Client: My target is a ThiS family protein from Planctomycetaceae, possibly one domain of it: MPRVFIPPHVRRLVDGQKQIEVEGSTVEKLVSNLDAQYPGVREVLCLDGALKPGLAVAVDGSMSNRGLHQSVKQESEVHFLPAVGGG

My starting antibody Fv, numbered sequentially along each chain, is: VH: QVQLVESGGGVVKPGGSLRVSCVVSGFTFSSYDMHWVRQAPGKGLEWVSSINDDGSSTNYAESVKGRFTISRDNAKNSLYLQMNSLRAEDTAVYYCAREYDPITDYQFNHPWGQGTLVTVSS VL: QAVVTQPPSVSGAPGQRVIISCTGSGSNIGSHLTAHWYQQLPGTAPKLLIYGSSLRLSGVPDRFSGSKSGTSASLAITGLQAEDEADYYCQSDLNDMTSVFGGGTKLTVL

The predicted pose of the binder on its target:
Amino acid sequence: MPRVFIPPHVRRLVDGQKQIEVEGSTVEKLVSNLDAQYPGVREVLCLDGALKPGLAVAVDGSMSNRGLHQSVKQESEVHFLPAVGGG
Amino acid sequence: QVQLVESGGGVVKPGGSLRVSCVVSGFTFSSYDMHWVRQAPGKGLEWVSSINDDGSSTNYAESVKGRFTISRDNAKNSLYLQMNSLRAEDTAVYYCAREYDPITDYQFNHPWGQGTLVTVSS
Amino acid sequence: QAVVTQPPSVSGAPGQRVIISCTGSGSNIGSHLTAHWYQQLPGTAPKLLIYGSSLRLSGVPDRFSGSKSGTSASLAITGLQAEDEADYYCQSDLNDMTSVFGGGTKLTVL
């Protein structure tokens, strides 16, 4: 299962866990499955069907510009970080 | 700028007690989990303890469980480690560290404090 | 009791590639190892380089990279430079909300 690293401001919703293994082949599915088990997670990470403005995802150490559509592998690590322009 | 400043280290006899403190600035202390990590002179790093943002959850390494108590005072931006029943093996530099958060810390250094030395000696 | 193990030392010549391993054993590690990587220069506090096995912090040179497979993680340093001479630690967060450091690896640049 992919491993999602939980940001500190979300951890209260997930019983203080720093990382959670959750099923899913996309970031969207991971967030959906997290929210199904821990209500409120989607609302903290997403707005209007996308990641919140200023939030990006990295999968296996690579920053993604695909947001919730980003594909993940069975052993992927998923991190949330600030969205940065081509800097 | 994030700053963490440890204090309260010193020399204490085996079986004694000591409290070390960490005062922080440059971030919203009450929003972050905090950690103590120690390093014996000439040795490696050892994780000691953690406390969540409101102090409701604490965790300890087996080597210190039952002897050490982590606490925080969010109004004073302060983290504490009460160390009781001290032994020679507790001699170390004690570092205060904030939980890493990629959302806030990805583009900046994630600093630890400079550490405070605790020496347990007969 | 979870333990993560590192080689005590590695060495390389300037410009070469070195790999530092971190191997986990015991309970509470989960399905695969997560390893944060720290650099410690003499007389200084440790500096976080890699978070969660593969996420390199923004100010860390691209020649540092992290990877994992099963219960092992690796820090690779390419284009080795004299300033890379330091102690390197892996740290793993465990399923019981505790954490463990490896014993550290001294990197010598020849």
């Amino acid at each position: 299962m992919p491993r999602v690293f939980i940001p500190p401001h979300v951890r209260r919703l997930v019983d203080g866990q720093k990382q959670i293994e959750v099923e899913g082949s996309t970031v969207e599915k991971l967030v959906s499955n997290l929210d199904a088990q821990y209500p409120g997670v989607r609302e903290v990470l997403c707005l209007d069907g996308a990641l919140k403005p200023g939030l990006a995802v990295a999968v296996d150490g690579s920053m993604s510009n695909r947001g919730l559509h980003q594909s993940v592998k069975q052993e992927s690590e998923v991190h949330f970080l600030p969205a940065v322009g081509g800097g | 700028q994030v700053q963490l400043v440890e204090s309260g280290g010193g020399v204490v006899k085996p079986g004694g007690s000591l409290r070390v403190s960490c005062v922080v600035s440059g971030f919203t202390f009450s929003s972050y989990d905090m950690h103590w990590v120690r390093q014996a002179p000439g040795k490696g790093l050892e994780w000691v303890s953690s406390i969540n943002d409101d102090g409701s959850s604490t965790n300890y390494a087996e080597s210190v469980k039952g002897r050490f108590t982590i606490s925080r005072d969010n109004a004073k931006n302060s983290l504490y480690l009460q160390m009781n029943s001290l032994r020679a093996e507790d001699t170390a530099v004690y570092y205060c560290a904030r939980e890493y958060d990629p959302i806030t810390d990805y583009q900046f250094n994630h600093p630890w404090g400079q550490g405070t030395l605790v020496t347990v000696s007969s | 009791q979870a333990v993560v193990t590192q080689p005590p030392s590695v060495s390389g010549a300037p410009g070469q590639r070195v790999i530092i391993s971190c191997t986990g054993s015991g309970s509470n590690i989960g399905s695969h190892l997560t390893a944060h990587w720290y650099q410690q220069l003499p007389g200084t506090a440790p500096k976080l380089l890699i978070y969660g096995s593969s996420l390199r912090l923004s100010g860390v040179p691209d020649r540092f990279s992290g990877s994992k497979s099963g219960t092992s993680a690796s820090l690779a340093i390419t284009g080795l430079q004299a300033e890379d001479e330091a102690d390197y630690y892996c740290q793993s967060d465990l399923n019981d909300m505790t954490s463990v450091f490896g014993g550290g690896t001294k990197l010598t640049v020849l």

What does the site look like?

Consultant: The target presents strands carrying Arg3, Phe5, Gln19, Glu77, His79 and Leu81, helical residues Pro8, Arg11 and Arg12, and a loop around Lys18. Heavy-chain acids pair with Arg11, Arg12 and Lys18, while CDR-H3 and the light chain cover the strands. All structures and outcomes here are computed, so experiments could tell a different story.

Client: After the heavy-chain Q107M mutation, does binding go down?

Consultant: No, it is predicted to stay level. Gln107 in CDR-H3 grazes target Pro82 and Val84. Methionine settles against Val84, but that hydrophobic contact seems to add little. The starting design remains the incumbent, the best so far.

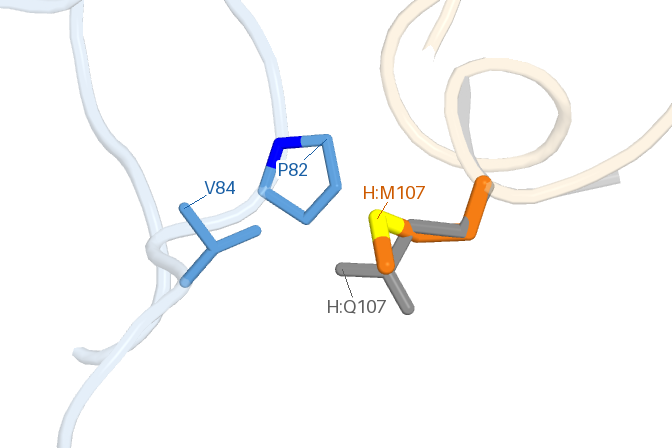
Heavy-chain Q107M near target Pro82 and Val84, with the old side chain gray, the new one orange and target residues blue. In every panel, a dashed line is a polar contact in that particular model; the text follows the consensus of the predictions, so the two can differ.

Client: Is light-chain G52D likely to be harmful?

Consultant: Yes, it is predicted to be very harmful. Gly52 in CDR-L2 lies just against target Phe5, Glu77 and His79. With aspartate, no reliable bound arrangement emerges. Crowding and repulsion from Glu77 are plausible causes, and glycine stays.

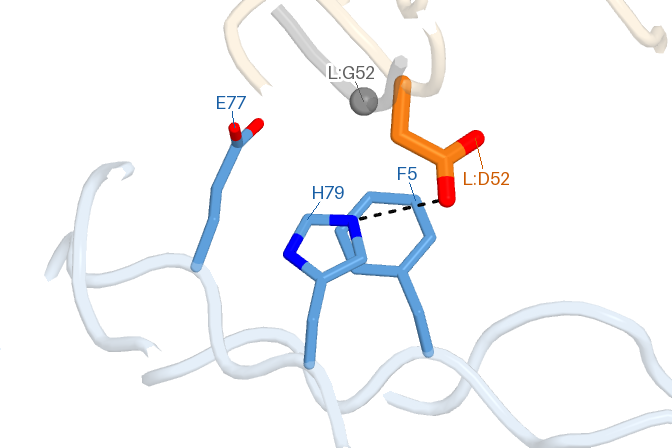
Light-chain G52D with target Phe5, Glu77 and His79.

Client: True or false: with heavy-chain D54P, the variant binds less well than the incumbent.

Consultant: False; predicted binding is about the same. Asp54 in CDR-H2 forms a salt bridge with target Arg12, whereas proline makes no lasting contact. Heavy-chain Asp53 also pairs with Arg12, which may cushion the loss. The incumbent stands.

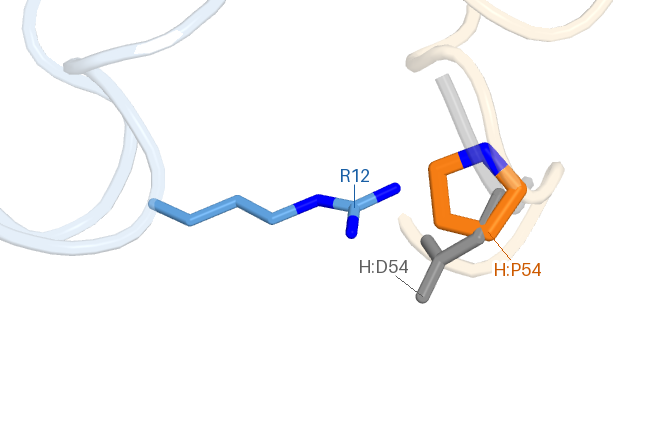
Heavy-chain D54P with target Arg12.

Client: Does binding drop after light-chain M97L?

Consultant: No, it holds level in the predictions. Met97 in CDR-L3 only brushes target Gly16, and leucine brushes Gly16 and Gln17. Light-chain His32 gains contact with target Glu75, but the mutation is not kept.

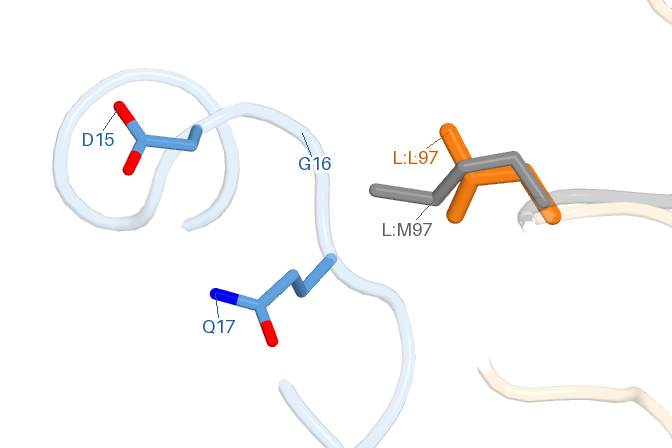
Light-chain M97L with target Asp15, Gly16 and Gln17.

Client: Is light-chain M97Q likely to hurt?

Consultant: No, it is likely neutral in the model. Polar glutamine gives up the faint touch on target Gly16, suggesting that methionine's contact is worth little. The incumbent is unchanged.

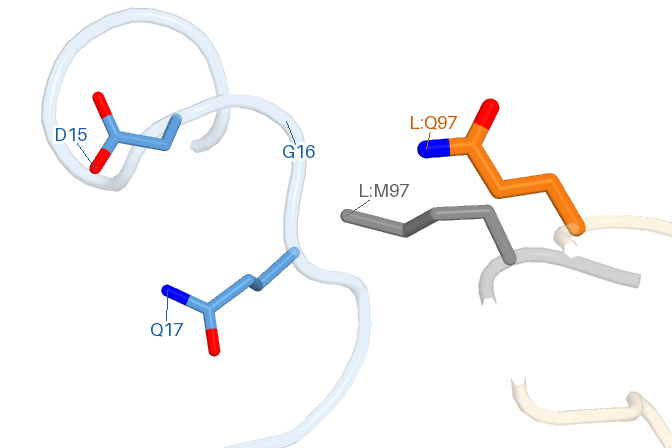
Light-chain M97Q with target Asp15, Gly16 and Gln17.

Client: True or false: heavy-chain D54Q weakens binding.

Consultant: False; it is expected to bind about as well. Uncharged glutamine loses the salt bridge to target Arg12, as proline does. Two very different replacements thus suggest that this bridge is dispensable, though neither is adopted.

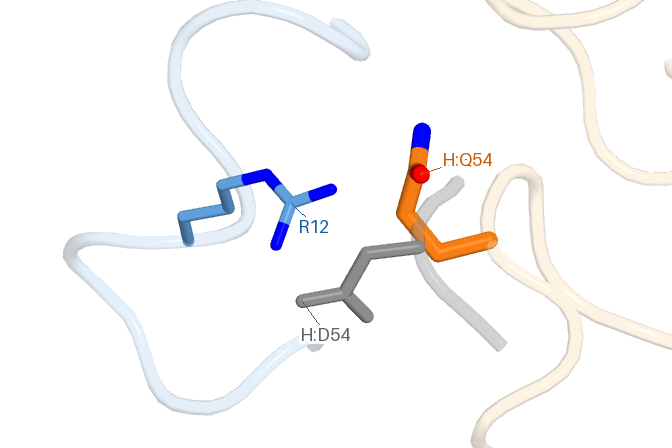
Heavy-chain D54Q with target Arg12.

Client: After light-chain T34I, does binding fall?

Consultant: No, computed binding stays level. Thr34 in CDR-L1 hydrogen-bonds to target Arg3 and Gln19 and rests on Phe5. Isoleucine lacks the hydroxyl but packs against Arg3 and Phe5, while light-chain Ser54 gains a backbone hydrogen bond to target Glu77. These changes may offset one another. Threonine stays.

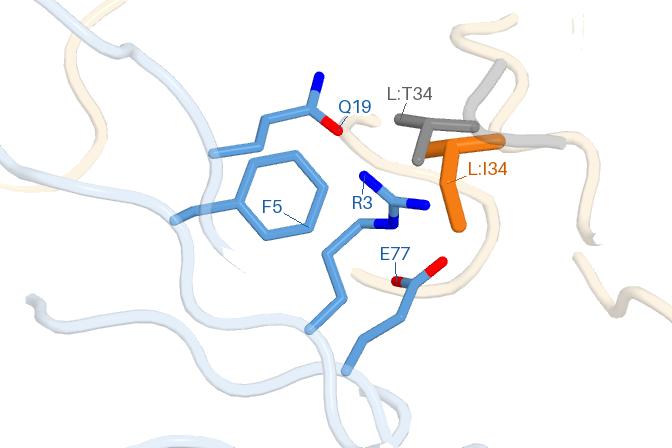
Light-chain T34I with target Arg3, Phe5, Gln19 and Glu77.

Client: Is light-chain G52S likely to be harmful?

Consultant: Yes, the prediction is plainly worse, so it is dropped. Serine goes beyond glycine's light touch, packing against target His79 and hydrogen-bonding to it. Other contacts form too, but hydrogen bonds from light-chain Thr34 to target Gln19 and from light-chain Ser54 to target Glu77 disappear. Even a small side chain here seems to disturb its neighbors.

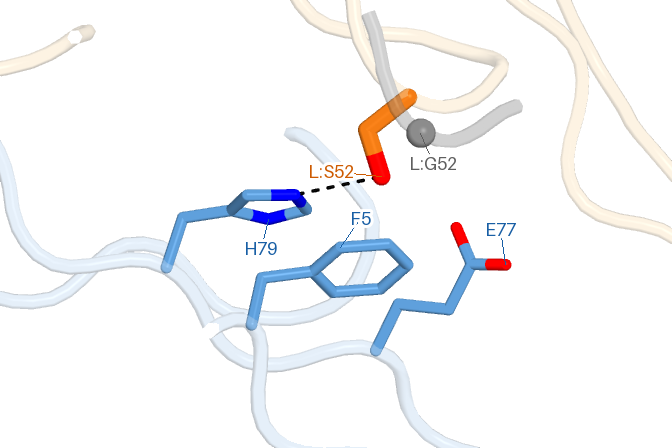
Light-chain G52S with target Phe5, Glu77 and His79.

Client: True or false: with light-chain M97K, the variant binds less well than the incumbent.

Consultant: False; it is predicted to bind far better and becomes the incumbent. Lysine loses methionine's touch on target Gly16 and finds no stable partner. Heavy-chain Tyr32 gains packing on target Pro8, while heavy-chain Glu99 loses its bridge to target Lys18. These contacts do not explain the gain. Since leucine and glutamine are neutral, positive charge may matter, perhaps through attraction to nearby target Asp15.

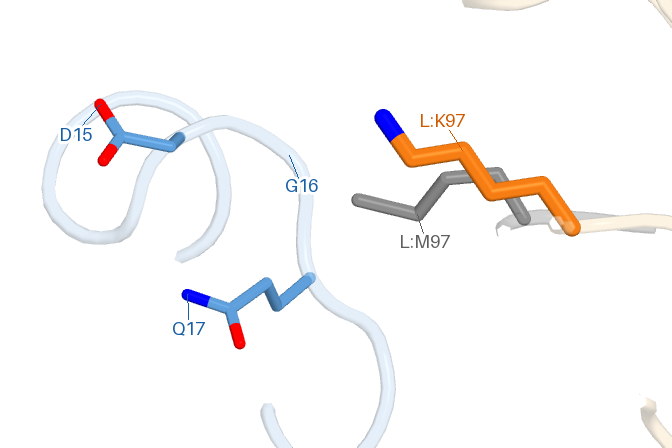
Light-chain M97K with target Asp15, Gly16 and Gln17.

Client: Does binding go down with light-chain G52E and S54T together?

Consultant: Yes, predicted binding falls sharply, and both are discarded. Glu52 presses on target Phe5 and His79, hydrogen-bonding to the latter. Thr54 loses serine's hydrogen bonds to target Gly61 and Glu77. The antibody shifts, gaining a salt bridge to target Lys18 but losing contacts with Arg3, Pro8 and Leu81. The earlier variants make position 52 a suspect, though the two effects cannot be separated.

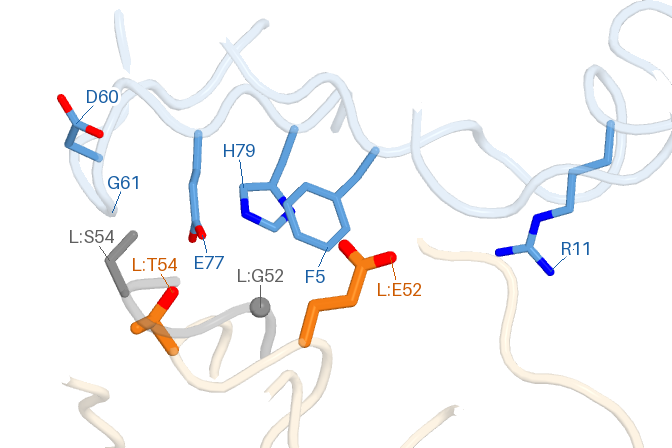
Light-chain G52E and S54T with target Phe5, Arg11, Asp60, Gly61, Glu77 and His79.

Client: Is heavy-chain Y106F with light-chain S31G likely to do harm?

Consultant: No, the pair is modelled as neutral and is not kept. In CDR-H3, phenylalanine retains tyrosine's packing on target Leu81 and Pro82 but loses Met63. In CDR-L1, glycine gives up serine's slight contact with target Arg3, which the backbone of light-chain Ile29 now hydrogen-bonds. Contacts with target Lys18 also form. The tyrosine hydroxyl appears optional, at least in this pairing.

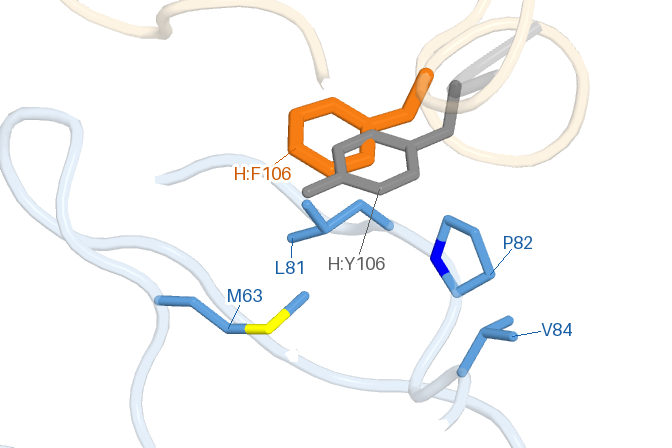
Heavy-chain Y106F with target Met63, Leu81, Pro82 and Val84.

Client: True or false: light-chain S54L weakens binding.

Consultant: False; predicted binding improves, making this the incumbent. Ser54 in CDR-L2 hydrogen-bonds to target Glu77 and the Gly61 backbone. Leucine keeps only the backbone hydrogen bond to Glu77, but packs against Asp60 and Glu77. Even acidic residues offer carbon surfaces, and covering them may outweigh exposed hydrogen bonds. Heavy-chain Glu99 also regains target Lys18, while heavy-chain Tyr32 leaves target Pro8.

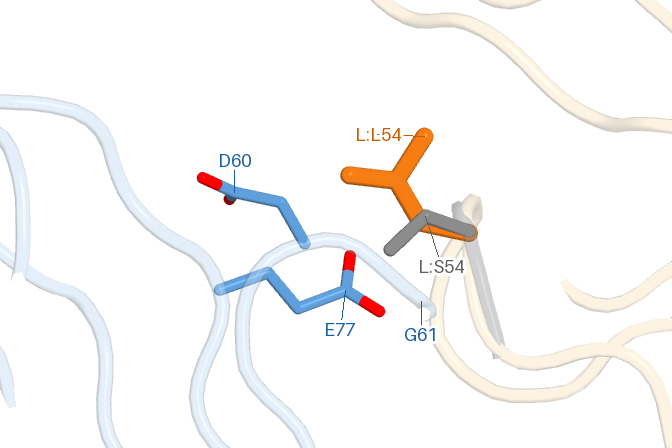
Light-chain S54L with target Asp60, Gly61 and Glu77.

Client: After light-chain H32E and D93V, does binding decline?

Consultant: Yes, it declines in the model, so neither is kept. In CDR-L1, Glu32 swaps histidine's backbone hydrogen bond to target Arg3 for a salt bridge, but sits near the like charge of target Glu21. Light-chain Thr34 also loses its bond to Arg3. In CDR-L3, Asp93 skims target Lys18 and Gln19, and valine only Gln19. Repulsion or the lost acid could be responsible.

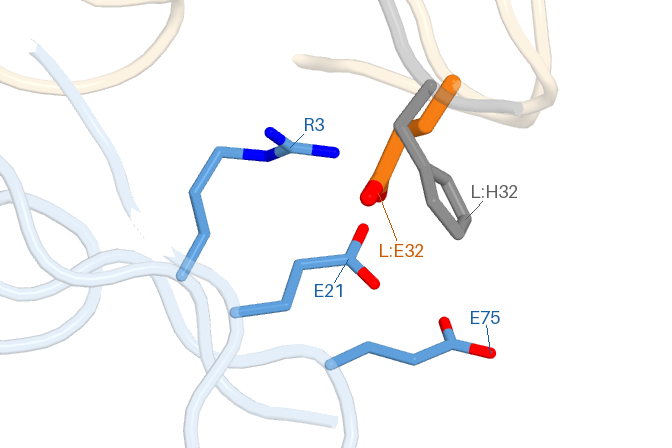
Light-chain H32E with target Arg3, Glu21 and Glu75.

Client: Are heavy-chain D53R and I103V together likely to be harmful?

Consultant: Yes, they are expected to weaken binding, and the incumbent stands. In CDR-H2, arginine replaces a salt bridge to target Arg12 with a positive charge beside it. In CDR-H3, the shorter valine keeps isoleucine's packing on target Pro7, Leu55 and Phe80 but loses Leu81. Charge reversal is a plausible cause, though neither mutation is tested alone.

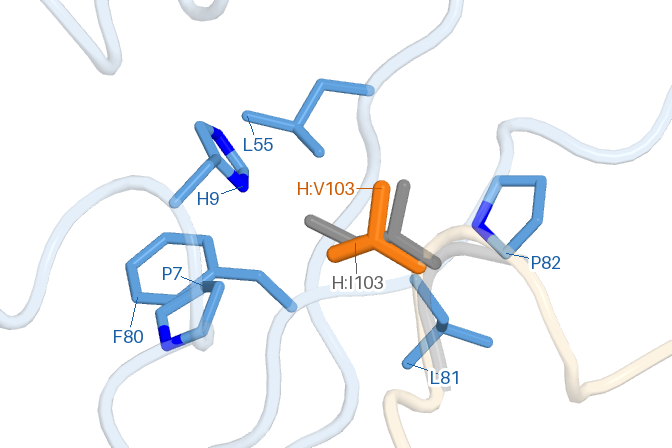
Heavy-chain I103V with target Pro7, His9, Leu55, Phe80, Leu81 and Pro82.

Client: True or false: heavy-chain P102I binds less well than the incumbent.

Consultant: False; the prediction is about equal. Pro102 in CDR-H3 skims the target from His79 to Pro82. Isoleucine packs against Pro7, His79 and Leu81, but neighboring heavy-chain Ile103 loses target Leu55 and Phe80 while gaining His9. Packing seems mostly redistributed, and proline stays.

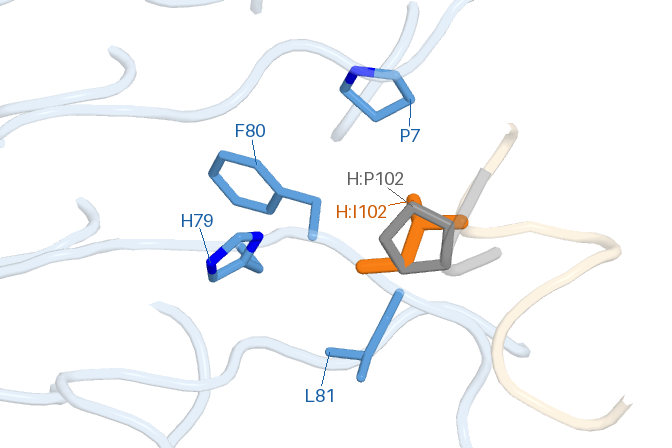
Heavy-chain P102I with target Pro7, His79, Phe80 and Leu81.

Client: Does light-chain S53T lower binding?

Consultant: No, predicted binding stays level. In the incumbent, Ser53 in CDR-L2 only grazes target Glu77, and threonine does likewise. The added methyl finds no evident use, and the incumbent is unchanged.

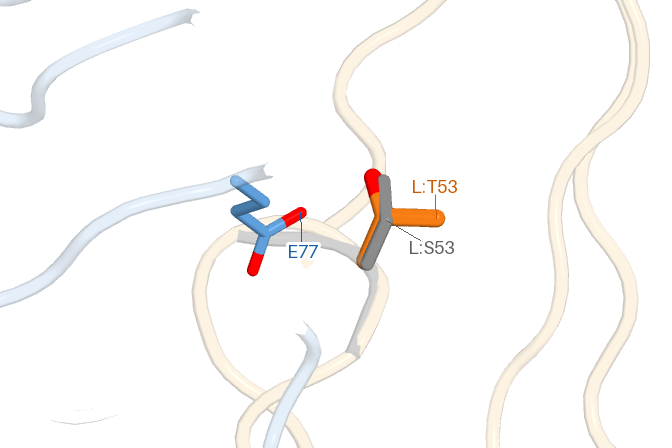
Light-chain S53T with target Glu77.

Client: Is heavy-chain I103Q with light-chain S53T likely to be harmful?

Consultant: No, the pair is predicted to help, and both join the incumbent. Glutamine gives up isoleucine's packing on target Pro7, Leu55, Phe80 and Leu81, only brushing Leu55, Leu81 and Pro82. Thr53 still grazes target Glu77, and light-chain Leu55 gains packing on target Leu81. Since S53T alone is neutral, I103Q probably drives the gain, though the contacts do not show why.

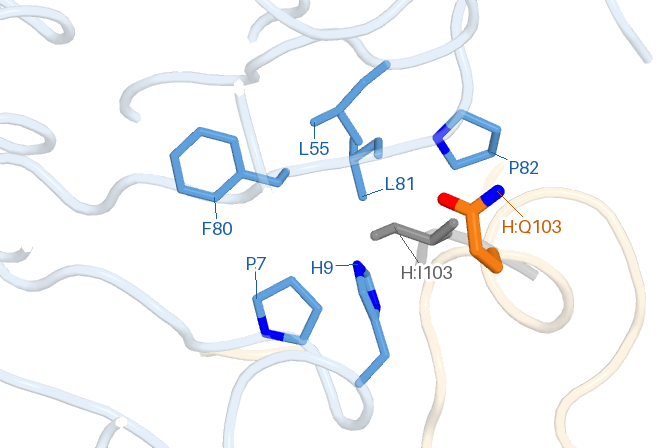
Heavy-chain I103Q with target Pro7, His9, Leu55, Phe80, Leu81 and Pro82.

Client: True or false: heavy-chain Y106P weakens binding.

Consultant: True; it is predicted to bind far less well and is dropped. Tyr106 packs against target Leu81, whereas proline meets Pro82 instead, and heavy-chain Gln103 gains target Pro7. Given that phenylalanine is tolerated, the cost may come from losing the aromatic ring or from proline constraining CDR-H3.

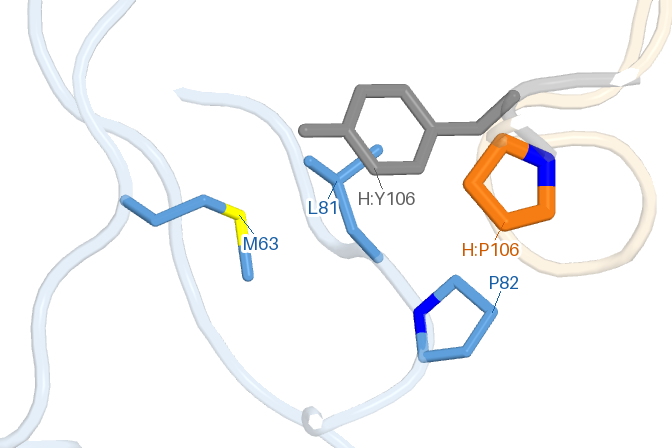
Heavy-chain Y106P with target Met63, Leu81 and Pro82.

Client: Which design comes out best?

Consultant: The one carrying heavy-chain I103Q and light-chain S53T, S54L and M97K. It is predicted to bind far better than the start, with a confidently modelled interface: VH: QVQLVESGGGVVKPGGSLRVSCVVSGFTFSSYDMHWVRQAPGKGLEWVSSINDDGSSTNYAESVKGRFTISRDNAKNSLYLQMNSLRAEDTAVYYCAREYDPQTDYQFNHPWGQGTLVTVSS VL: QAVVTQPPSVSGAPGQRVIISCTGSGSNIGSHLTAHWYQQLPGTAPKLLIYGTLLRLSGVPDRFSGSKSGTSASLAITGLQAEDEADYYCQSDLNDKTSVFGGGTKLTVL

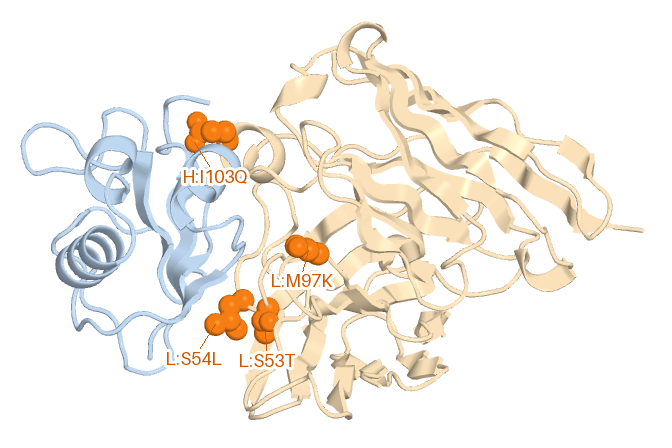
The final complex, with the target pale blue, the binder pale orange and side chains that differ from the start as orange spheres.

Client: So what does this target want from a binder?

Consultant: The predictions favor acids facing its basic residues: heavy-chain Asp53 at Arg12, and heavy-chain Glu99 at Arg11 and Lys18. The acid at heavy-chain 54 appears optional.

On the strands, they favor hydrophobic cover. Target Leu81 is met by heavy-chain Pro102, an aromatic ring at heavy-chain 106 and light-chain Leu55. Light-chain Tyr51 covers target Phe5 and His79, with light-chain Thr34 beside Phe5 and leucine at light-chain 54 against target Asp60 and Glu77. They also favor lysine at light-chain 97 and probably glutamine at heavy-chain 103, for reasons the contacts leave open.

They disfavor replacing light-chain Gly52, where every side chain tried appears in a poorer variant, and putting proline at heavy-chain 106. More tentatively, since the evidence comes from paired mutations, they argue against placing like charges beside target Arg12 or Glu21.